What a nanobody needs to hold a bacterial single-stranded DNA-binding protein

The target is the single-stranded DNA-binding protein of a Cytophagales bacterium, from a family that coats and protects exposed DNA strands. The binder is a nanobody, and both chains are numbered sequentially from their first residue.

Target sequence: MARGLNKVILIGNLGADPEVRTLESGSVVATFNLATTEAYTDRQGNRQSITEWHRIEMWDSLAKIAEQYLRKGSQVYIEGKIRTDNWEDKDGNKRSTVKIRAQSMILLGGRPEEYASSSNASTNKPLVEQSSPSTEEIPPFLTDDNEDDLPF
Starting nanobody sequence: QVQLQESGGGLVQAGGSLRLSCATSTHTLSTYHMAWFRQAPGKEREFVAVLLRLIDRTDYANSVKNRFTISRDNAKNTVYLQMNSLKPEDTAVYYCAAITAPVVLQVPSLVDNWGQGTQVTVSS

Co-folded model of the target and the binder:
């Protein structure tokens, strides 16, 4: 019978190398944050950009490909679905985490080490970049509340 | 079942143009990402162009960017590679591919649906 549709298509760049775990069941899971950036011109004529971060989860064969080939800055095409994990923290508070369960992936562009041209931009700016979403402050679906991170 | 058959290769002078076609089986264009690869004599097969199925997004190898264009005609179940400003280094067998699994475009061994290839020879 007719069911709803849950489909996500993303093209973006990894903020950090994937984190890969092998579970007790033997299953392999890889997780990483993917940035999608949109440029637009505001009403004042100024160029602006907005970046959304997406938590990507890959399992088994996809996770192994991610571990072997995906690195910080890699540009990937993802097909997947939105999944929400509901859980309870140590204080009994109900929490939820939104992620994208990947179903398909294509690594685009050149080698992962050949980040976009911007990766070799100004050498005199030791910026504290938020382009590395491994910092908990940055991943948009994780708050940097009291509990650091829960296991994914 | 995926069936891919390339055509349109041949001999062309440098600076010329050629259009390759890849006839595909029914529903292939709606199911798979489509790509072109090429293999020059004595070299490994290399990525040329890809057309993503759901959003008609394309990507190209740097060596052919702005000279080659991948496109499709859904009514004819056909993918095209328009090759302009051809150079002798474009001489190769060109392969159509249908992407069915996770793939790294620089690792052709991850691709498992290939056509038989069509020869393109660019004379100086």
């Amino acid at each position: 019978m007719a069911r709803g549709l849950n489909k996500v298509i993303l093209i973006g760049n990894l903020g950090a190398d994937p984190e890969v775990r092998t579970l007790e069941s033997g299953s392999v899971v890889a997780t990483f944050n993917l940035a999608t950036t949109e440029a637009y011109t505001d009403r004042q004529g100024n160029r602006q950009s907005i970046t959304e971060w997406h938590r990507i989860e890959m399992w088994d064969s996809l996770a192994k490909i991610a571990e072997q080939y995906l690195r910080k800055g890699s540009q990937v095409y993802i097909e997947g679905k939105i999944r929400t994990d509901n859980w309870e923290d140590k204080d009994g508070n109900k929490r939820s985490t939104v992620k994208i369960r990947a179903q398909s992936m294509i690594l685009l562009g050149g080698r992962p080490e050949e980040y976009a041209s911007s990766s070799n931009a100004s050498t005199n700016k030791p910026l504290v970049e938020q382009s590395s979403p491994s910092t908990e402050e940055i991943p948009p679906f994780l708050t940097d509340d009291n509990e650091d991170d829960l296991p994914f | 079942q995926v069936q891919l058959q390339e055509s349109g290769g041949g001999l062309v002078q440098a600076g010329g143009s050629l259009r390759l076609s890849c006839a595909t089986s029914t529903h292939t264009l709606s199911t798979y990402h489509m790509a072109w690869f090429r293999q020059a004599p004595g070299k490994e097969r290399e990525f040329v162009a890809v057309l993503l199925r759901l959003i008609d997004r394309t990507d190209y190898a740097n060596s052919v960017k702005n000279r080659f264009t991948i496109s499709r005609d859904n009514a004819k179940n056909t993918v095209y590679l328009q090759m302009n400003s051809l150079k002798p280094e474009d001489t190769a067998v060109y392969y159509c591919a249908a992407i069915t699994a996770p793939v790294v475009l620089q690792v052709p061994s991850l691709v498992d649906n290939w056509g038989q290839g069509t020869q393109v020879t660019v004379s100086s």

The structures and outcomes described here are all computed predictions; none is an experimental measurement.

The starting nanobody sits on a largely nonpolar patch of target strands and helices, edged by a loop. From CDR1, binder His33 touches target Tyr77 and Ile106. From CDR2, binder Leu52 meets target Tyr77, Leu54 meets Ile9 and Glu79, and Ile55 and Arg57 both reach Ile11. Binder Arg53 forms a salt bridge with target Glu79 but lies near the like-charged Lys7, while the Asp59 side chain hydrogen-bonds to the backbone of target Gly109. In CDR3, binder Pro102 rests on target Leu62 and Ile65, and Val103 pairs backbone to backbone with Met105 and Leu107. Binder Val104 and Val107 lie against target Tyr69, and Leu105 lies against Ile106 and Leu108. This design is the first current lead.

1. Q: In which direction does Leu105→Gly, in CDR3, push binding?
A: Downward, by prediction. In the current lead, binder Leu105 covers target Ile106 and Leu108. The model cannot place the glycine variant reliably, so its new contacts stay unknown. A likely reason is that glycine has no side chain with which to cover those two nonpolar residues. The lead keeps Leu105.

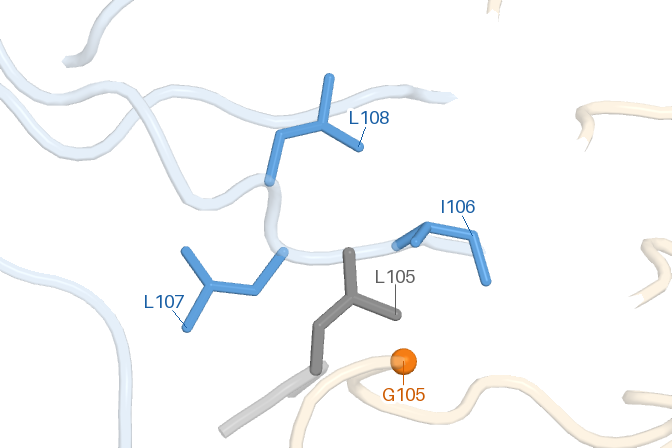
Close-up of Leu105→Gly, with the old side chain in gray, the new residue in orange and target Ile106, Leu107 and Leu108 in blue. In every panel, a dashed line is a polar contact in that particular model; only those that persist from model to model count as bonds in the text.

2. Q: Does the CDR3 trio Ala101→Phe, Gln106→Thr and Val107→Leu strengthen or weaken the complex with the target?
A: Weakens it, and by a large predicted margin. Beforehand, binder Ala101 only grazes target Met105, Gln106 only grazes Gly109 and Gly110, and Val107 sits against Tyr69. No trustworthy placement emerges for the variant. Phenylalanine is much bulkier than alanine, which may be hard to fit at 101, but the three substitutions cannot be separated. The lead is unchanged.

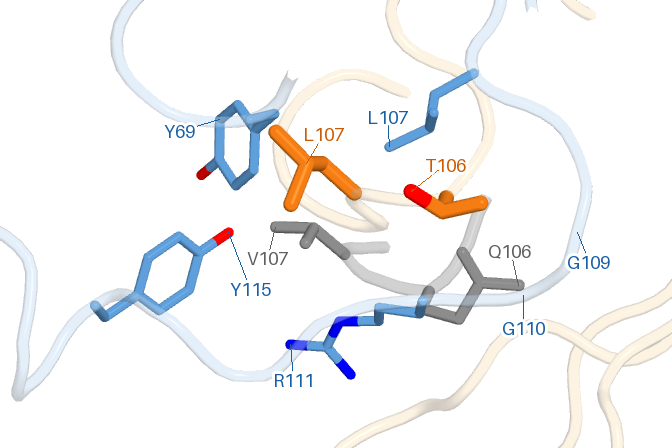
Close-up of Gln106→Thr and Val107→Leu, with target Tyr69, Leu107, Gly109, Gly110, Arg111 and Tyr115.

3. Q: Could Leu52→Phe, in CDR2, weaken the interaction with the target?
A: Unlikely; the prediction is that it strengthens it. Binder Leu52 touches only target Tyr77, whereas Phe52 reaches Ile11, Tyr77, Ile106 and Leu108. There is a price elsewhere: binder Leu54 loses Glu79, Ile55 loses Ile11, and Asp59 loses its hydrogen bond to Gly109. The larger aromatic side chain probably repays this by covering more nonpolar surface. Phe52 is carried forward in the new current lead.

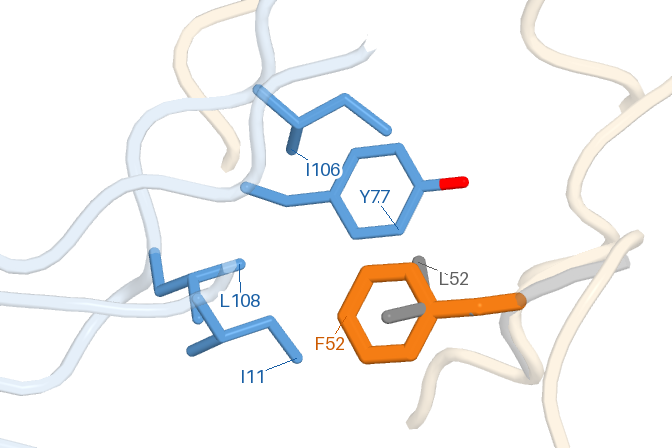
Close-up of Leu52→Phe, the old binder laid onto the new pose, with target Ile11, Tyr77, Ile106 and Leu108.

4. Q: Judge the variant with Leu54→Gly in CDR2 and Val104→Thr in CDR3: does binding to the target drop?
A: Yes, the model has it dropping steeply. In the lead, binder Leu54 lies on target Ile9, and Val104 on Tyr69 and Leu107. The variant's pose is too uncertain to read. One substitution removes a nonpolar side chain and the other introduces a polar one, which plausibly suits this greasy surface poorly, though neither can be blamed alone. The lead stays as it was.

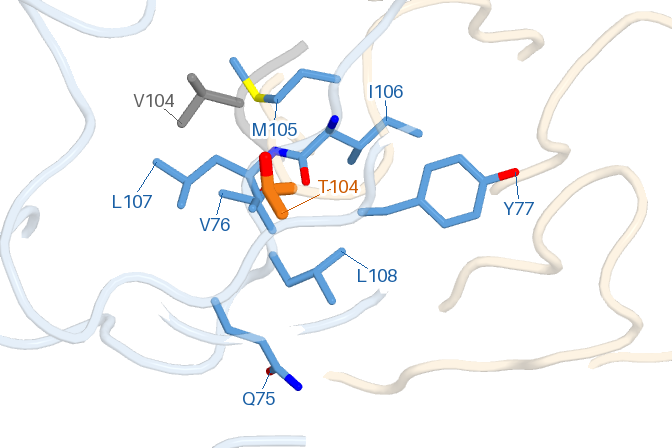
Close-up of Val104→Thr, the variant laid onto the earlier design's pose, with target residues including Tyr77, Met105, Ile106 and Leu107.

5. Q: In which direction do Ile99→Leu and Gln106→Phe, both in CDR3, push binding?
A: Upward, according to the model. Binder Ile99 rests on target Ile106, and Leu99 merely grazes it. At 106 the change is much larger: Gln106 grazes Gly109, while Phe106 covers Tyr69, Leu107, Gly110, Arg111 and Pro112, and its backbone hydrogen-bonds to Arg111. The gain may come mostly from the broad aromatic side chain, but the pair was tried together. Both substitutions join the current lead.

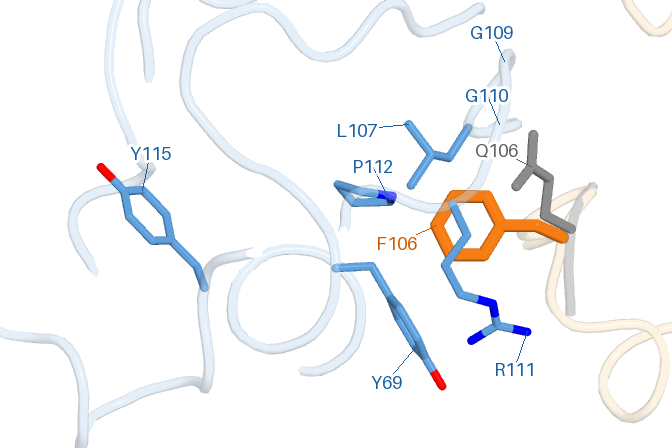
Close-up of Gln106→Phe, with target Tyr69, Leu107, Gly109, Gly110, Arg111, Pro112 and Tyr115.

6. Q: Do Phe52→Leu in CDR2 and Phe106→Gln in CDR3, tried together, strengthen or weaken the complex with the target?
A: They are predicted to weaken it. Binder Leu52 keeps target Tyr77 but gives up Ile106 and Leu108. Gln106 exchanges the wide contact of Phe106 for a side-chain hydrogen bond to the backbone of Gly109. Binder Ile55 regains target Ile11, which evidently does not compensate. Losing two aromatic side chains from a nonpolar surface is a likely cause, with the shares unresolved. Phe52 and Phe106 stay in the lead.

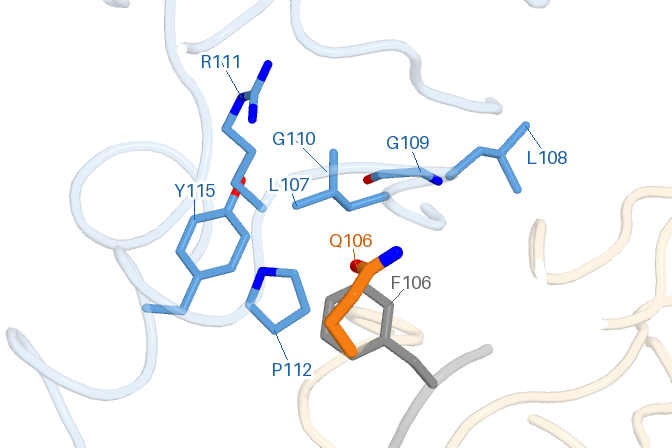
Close-up of Phe106→Gln, with target Leu107, Leu108, Gly109, Gly110, Arg111, Pro112 and Tyr115.

7. Q: Could Leu54→Tyr in CDR2, with Val104→Leu and Phe106→Gln in CDR3, weaken the interaction with the target?
A: Yes, it likely weakens it, and severely. Binder Tyr54 still touches target Ile9 and Glu79, and Leu104 still touches Tyr69 and Leu107. Gln106, however, touches only Gly109, the whole pose shifts, and binder Ile55 loses Tyr77. The lost aromatic contact at 106 probably contributes, but the trio hides how much each substitution costs. The lead is unchanged.

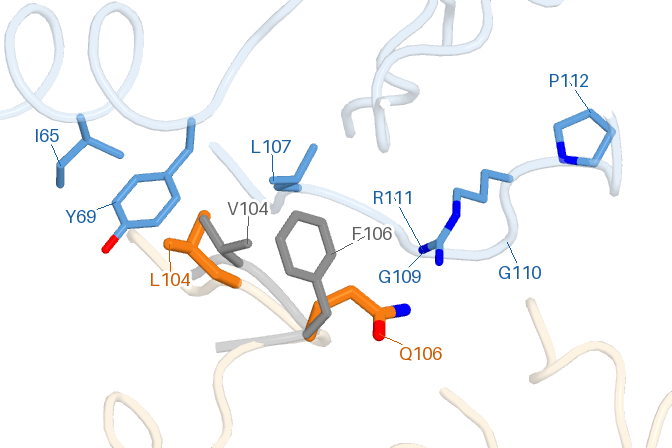
Close-up of Phe106→Gln and Val104→Leu, with target Ile65, Tyr69, Leu107, Gly109, Gly110, Arg111 and Pro112.

8. Q: Judge the Val104→Arg variant, in CDR3: does binding to the target drop?
A: Yes, it drops far in the prediction. Binder Val104 sits against target Tyr69 and Leu107, and the arginine version has no dependable pose. Because this substitution stands alone, the loss belongs to it. The probable reason is that a long, charged side chain replaces a compact nonpolar one at a nonpolar contact. Val104 remains in the lead.

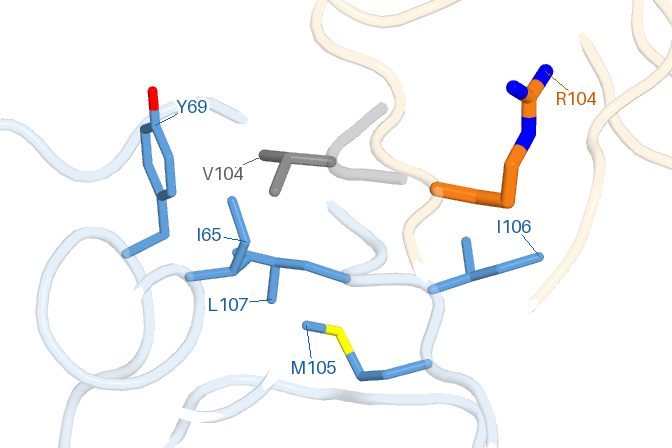
Close-up of Val104→Arg, the variant laid onto the earlier design's pose, with target Ile65, Tyr69, Met105, Ile106 and Leu107.

9. Q: In which direction do Arg53→Glu in CDR2, and Ala101→Gly and Pro102→Val in CDR3, push binding?
A: Upward, by prediction. Binder Arg53 has a salt bridge with target Glu79 but sits near like-charged Lys7; Glu53 makes no lasting contact. Ala101 touches target Ser104, whereas Gly101 pairs backbone to backbone with Met105. Val102 keeps Pro102's contacts with Leu62 and Ile65, and binder Arg57 lets go of Ile11. The new backbone pairing may help, but no single substitution can claim the gain. All three enter the current lead.

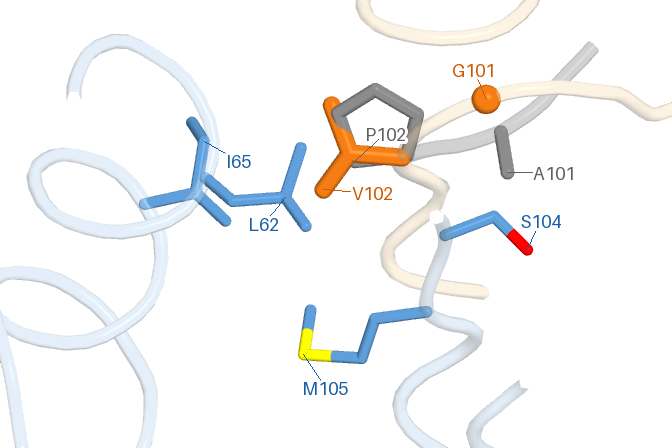
Close-up of Pro102→Val and Ala101→Gly, with target Leu62, Ile65, Ser104 and Met105.

10. Q: Does the CDR3 pair Gly101→Tyr and Val103→Pro strengthen or weaken the complex with the target?
A: Weakens it, with a large predicted loss. In the lead, binder Gly101 pairs through its backbone with target Met105, and Val103 does so with Met105 and Leu107 while also covering Ile106. The variant cannot be placed with confidence. Proline lacks the backbone N–H that such pairing commonly uses, a plausible cause, although Tyr101 may share the blame. The lead keeps Gly101 and Val103.

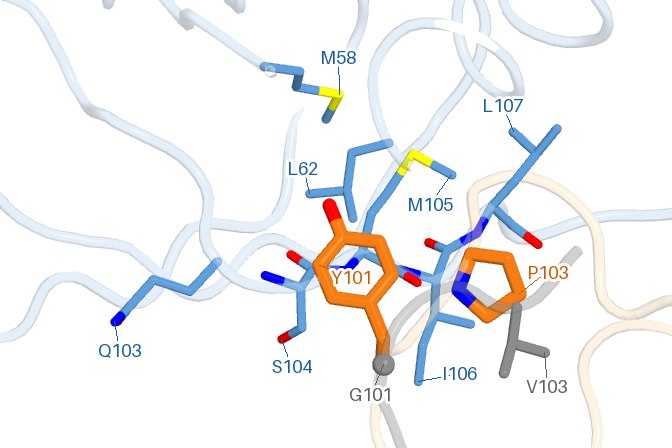
Close-up of Gly101→Tyr and Val103→Pro, the variant laid onto the earlier design's pose, with target residues including Leu62, Ser104, Met105, Ile106 and Leu107.

11. Q: Could Arg57→Gly, in CDR2, weaken the interaction with the target?
A: Unlikely; it is expected to stay about the same. Binder Arg57 only skims target Ile11, and Gly57 has no steady contact at all. With so little touching the target beforehand, there is probably little to lose. The current lead keeps Arg57.

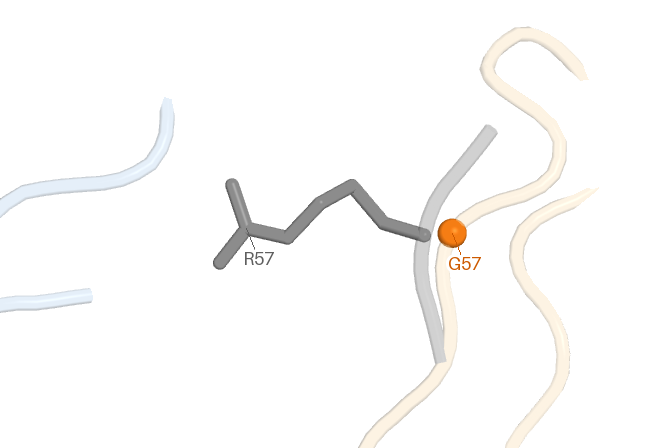
Close-up of Arg57→Gly, the old binder laid onto the new pose, with no target residue close enough to be drawn.

12. Q: Judge the variant with Leu105→Gly and Val107→Gly, both in CDR3: does binding to the target drop?
A: Yes, and the predicted drop is large. Binder Leu105 covers target Ile106 and Leu108 and pairs by backbone with Leu107, while Val107 lies on Tyr69. No pose of the variant can be trusted. Two nonpolar side chains vanish at once, which likely strips cover from the target, though the damage cannot be divided between them. The lead is retained.

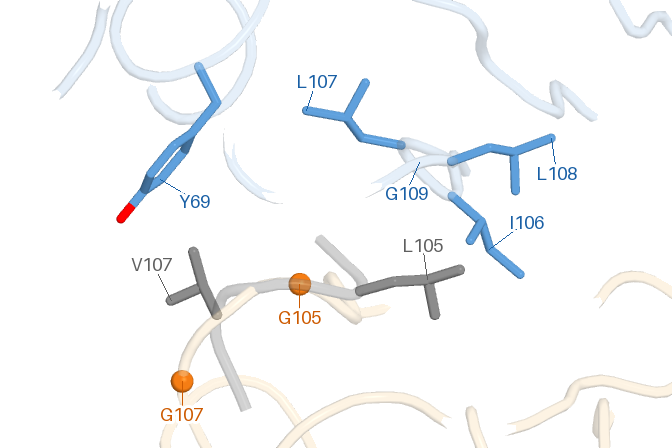
Close-up of Leu105→Gly and Val107→Gly, the variant laid onto the earlier design's pose, with target Tyr69, Ile106, Leu107, Leu108 and Gly109.

13. Q: In which direction do Leu54→Ile in CDR2, and Leu99→Met and Leu105→Val in CDR3, push binding?
A: Downward, the model suggests. Binder Ile54 trades target Ile9 and Glu79 for Tyr77. Met99 and Val105 hold no steady contact, so the cover on Ile106 and Leu108 and the backbone pairing with Leu107 disappear. Binder His33 also loses Tyr77 and Glu79, and Phe52 loses Tyr77. All three replacements are nonpolar, so polarity is not the issue; shape or size may be. The lead stands.

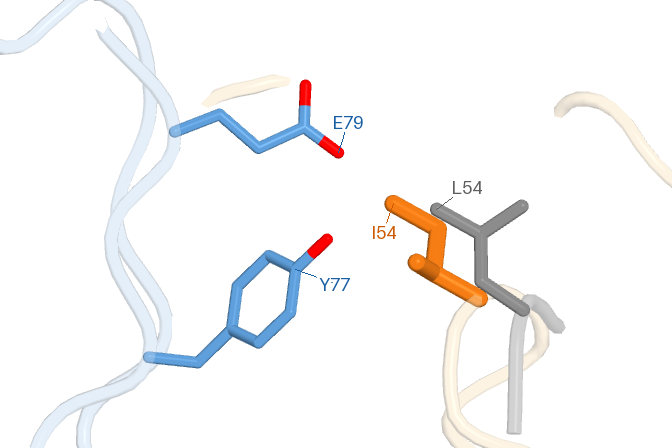
Close-up of Leu54→Ile, the old binder laid onto the new pose, with target Tyr77 and Glu79.

14. Q: Do Leu54→Ile in CDR2 and Gly101→Tyr in CDR3 strengthen or weaken the complex with the target?
A: They weaken it, by prediction. Binder Ile54 keeps target Ile9 but loses Glu79. Tyr101 keeps the backbone pairing with Met105 and adds Ser104, and binder Arg57 gains Ile11. The added contacts bring no net benefit, and the contact changes do not fully explain why. The lead keeps Leu54 and Gly101.

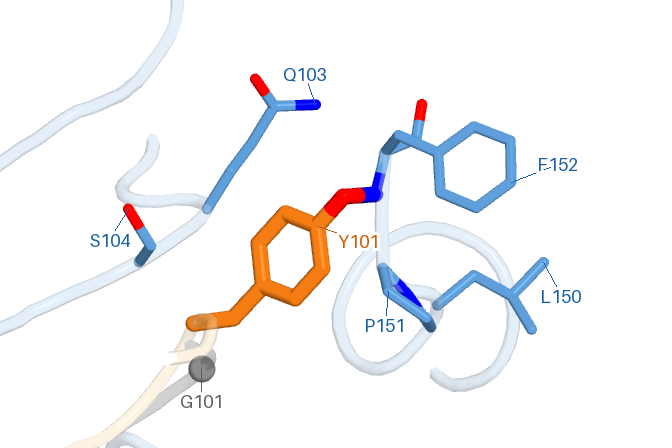
Close-up of Gly101→Tyr, with target Gln103, Ser104, Leu150, Pro151 and Phe152.

15. Q: Could Phe106→Glu, in CDR3, weaken the interaction with the target?
A: Yes, it likely weakens it a great deal. Binder Phe106 covers target Tyr69, Leu107, Gly110, Arg111, Pro112 and Tyr115, and its backbone hydrogen-bonds to Arg111. Glu106 touches only Gly109 and Gly110; binder Arg57 gains Ile11, to little effect. This single substitution points to position 106 itself, probably because a charged side chain cannot replace the aromatic one on nonpolar neighbors. Phe106 stays.

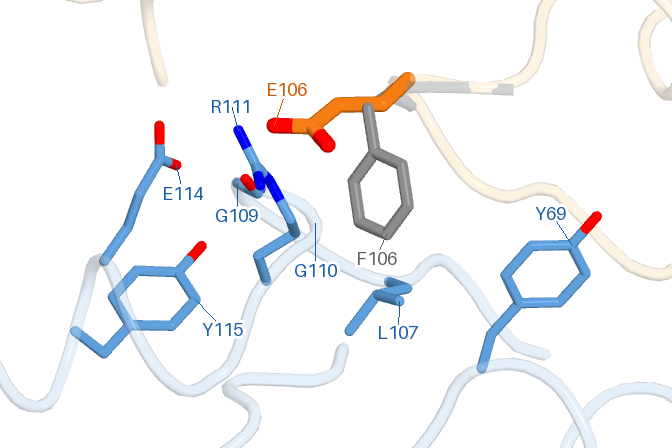
Close-up of Phe106→Glu, with target Tyr69, Leu107, Gly109, Gly110, Arg111, Glu114 and Tyr115.

16. Q: Judge the variant with Leu54→Asn in CDR2 and Val107→Met in CDR3: does binding to the target drop?
A: Yes, it falls sharply in the prediction. Binder Leu54 touches target Ile9 and Glu79, and Val107 touches Tyr69; the variant offers no reliable pose to compare. Asparagine is polar and probably suits the spot beside Ile9 less well than leucine, but Met107 could also contribute. The lead is unchanged.

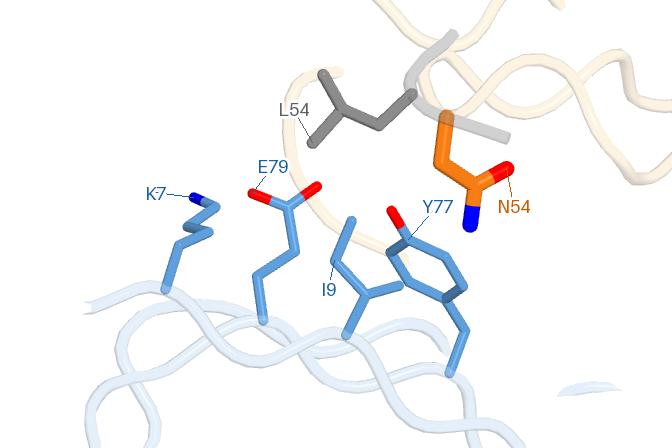
Close-up of Leu54→Asn, the variant laid onto the earlier design's pose, with target Lys7, Ile9, Tyr77 and Glu79.

17. Q: In which direction does Gly101→Leu, in CDR3, push binding?
A: Downward, and far, by prediction. Binder Leu101 keeps the backbone pairing with target Met105 and even adds Ser104, while binder Leu54 loses Glu79. That modest loss hardly accounts for so large a fall. Leucine's extra bulk may be poorly tolerated here, but the contacts do not prove it. Gly101 stays in the lead.

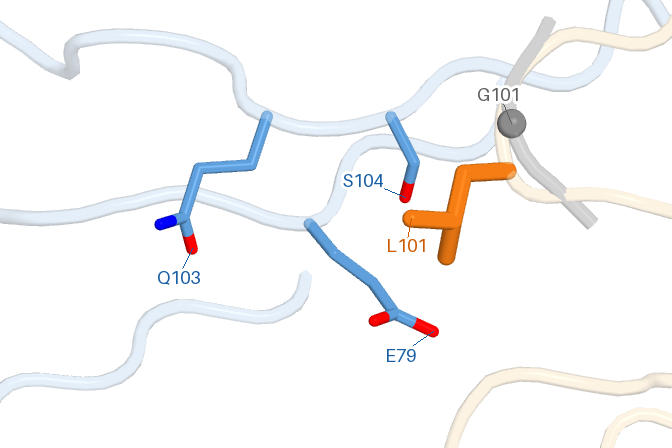
Close-up of Gly101→Leu, with target Glu79, Gln103 and Ser104.

18. Q: Does the CDR3 trio Leu99→Val, Gly101→Gln and Val102→Tyr strengthen or weaken the complex with the target?
A: Weakens it, again with a large predicted loss. Binder Val99 gains firmer contact with target Ile106, Gln101 keeps the pairing with Met105, and Tyr102 keeps Leu62 and Ile65. Only binder Leu54's contact with Glu79 is lost. The contacts leave the size of the fall unexplained, and the trio cannot be untangled. The lead does not change.

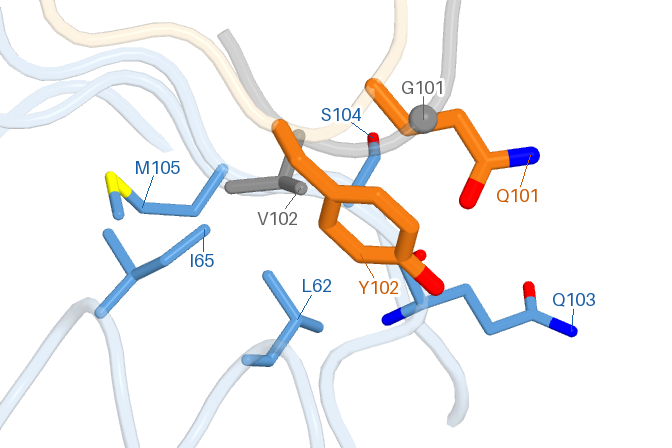
Close-up of Val102→Tyr and Gly101→Gln, with target Leu62, Ile65, Gln103, Ser104 and Met105.

The overall best is therefore the lead formed in paragraph 9, carrying Phe52, Glu53, Leu99, Gly101, Val102 and Phe106. It is predicted to bind far better than the starting design, with a confidently modelled interface.

Final nanobody sequence: QVQLQESGGGLVQAGGSLRLSCATSTHTLSTYHMAWFRQAPGKEREFVAVLFELIDRTDYANSVKNRFTISRDNAKNTVYLQMNSLKPEDTAVYYCAALTGVVVLFVPSLVDNWGQGTQVTVSS

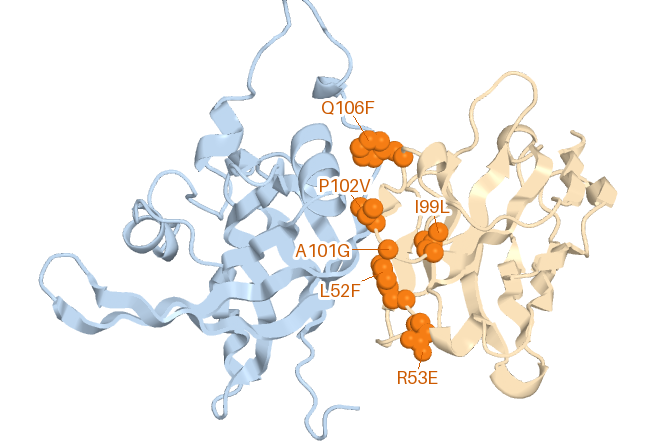
The whole final complex, with the target in pale blue, the binder in pale orange and the side chains that differ from the start as orange spheres.

What this target wants from a binder

The predictions favor broad nonpolar cover, with aromatic side chains at two binder positions. Phe52 spans target Ile11 or its neighbors Tyr77, Ile106 and Leu108, and it beats leucine when tested alone. Phe106 covers Tyr69, Leu107 and the loop through Pro112. Glutamate there is strongly disfavored on its own, and glutamine fares poorly in combinations.

Between them, binder Val104 should stay nonpolar against Tyr69 and Leu107: arginine alone is very costly, and threonine is suspect. Leu105 should keep its side chain over Ile106 and Leu108, since glycine alone is worse. Leu54 is the safest choice beside Ile9 and Glu79, and Val107 beside Tyr69, but their alternatives were tried only in company.

Binder Gly101 is best left small. Leucine alone is far worse even with the backbone pairing intact, and larger residues also fail in combinations. Val103 supplies backbone pairing to Met105 and Leu107, so proline is a doubtful choice. Val102 suits Leu62 and Ile65, though its own benefit is not isolated, and neither is that of Glu53 or Leu99. Arg57 appears free to change, at least to glycine.

Above all, avoid charge on the nonpolar patch and bulk at 101, and do not judge a variant by its contacts alone: several keep most of theirs and are still predicted to bind much worse.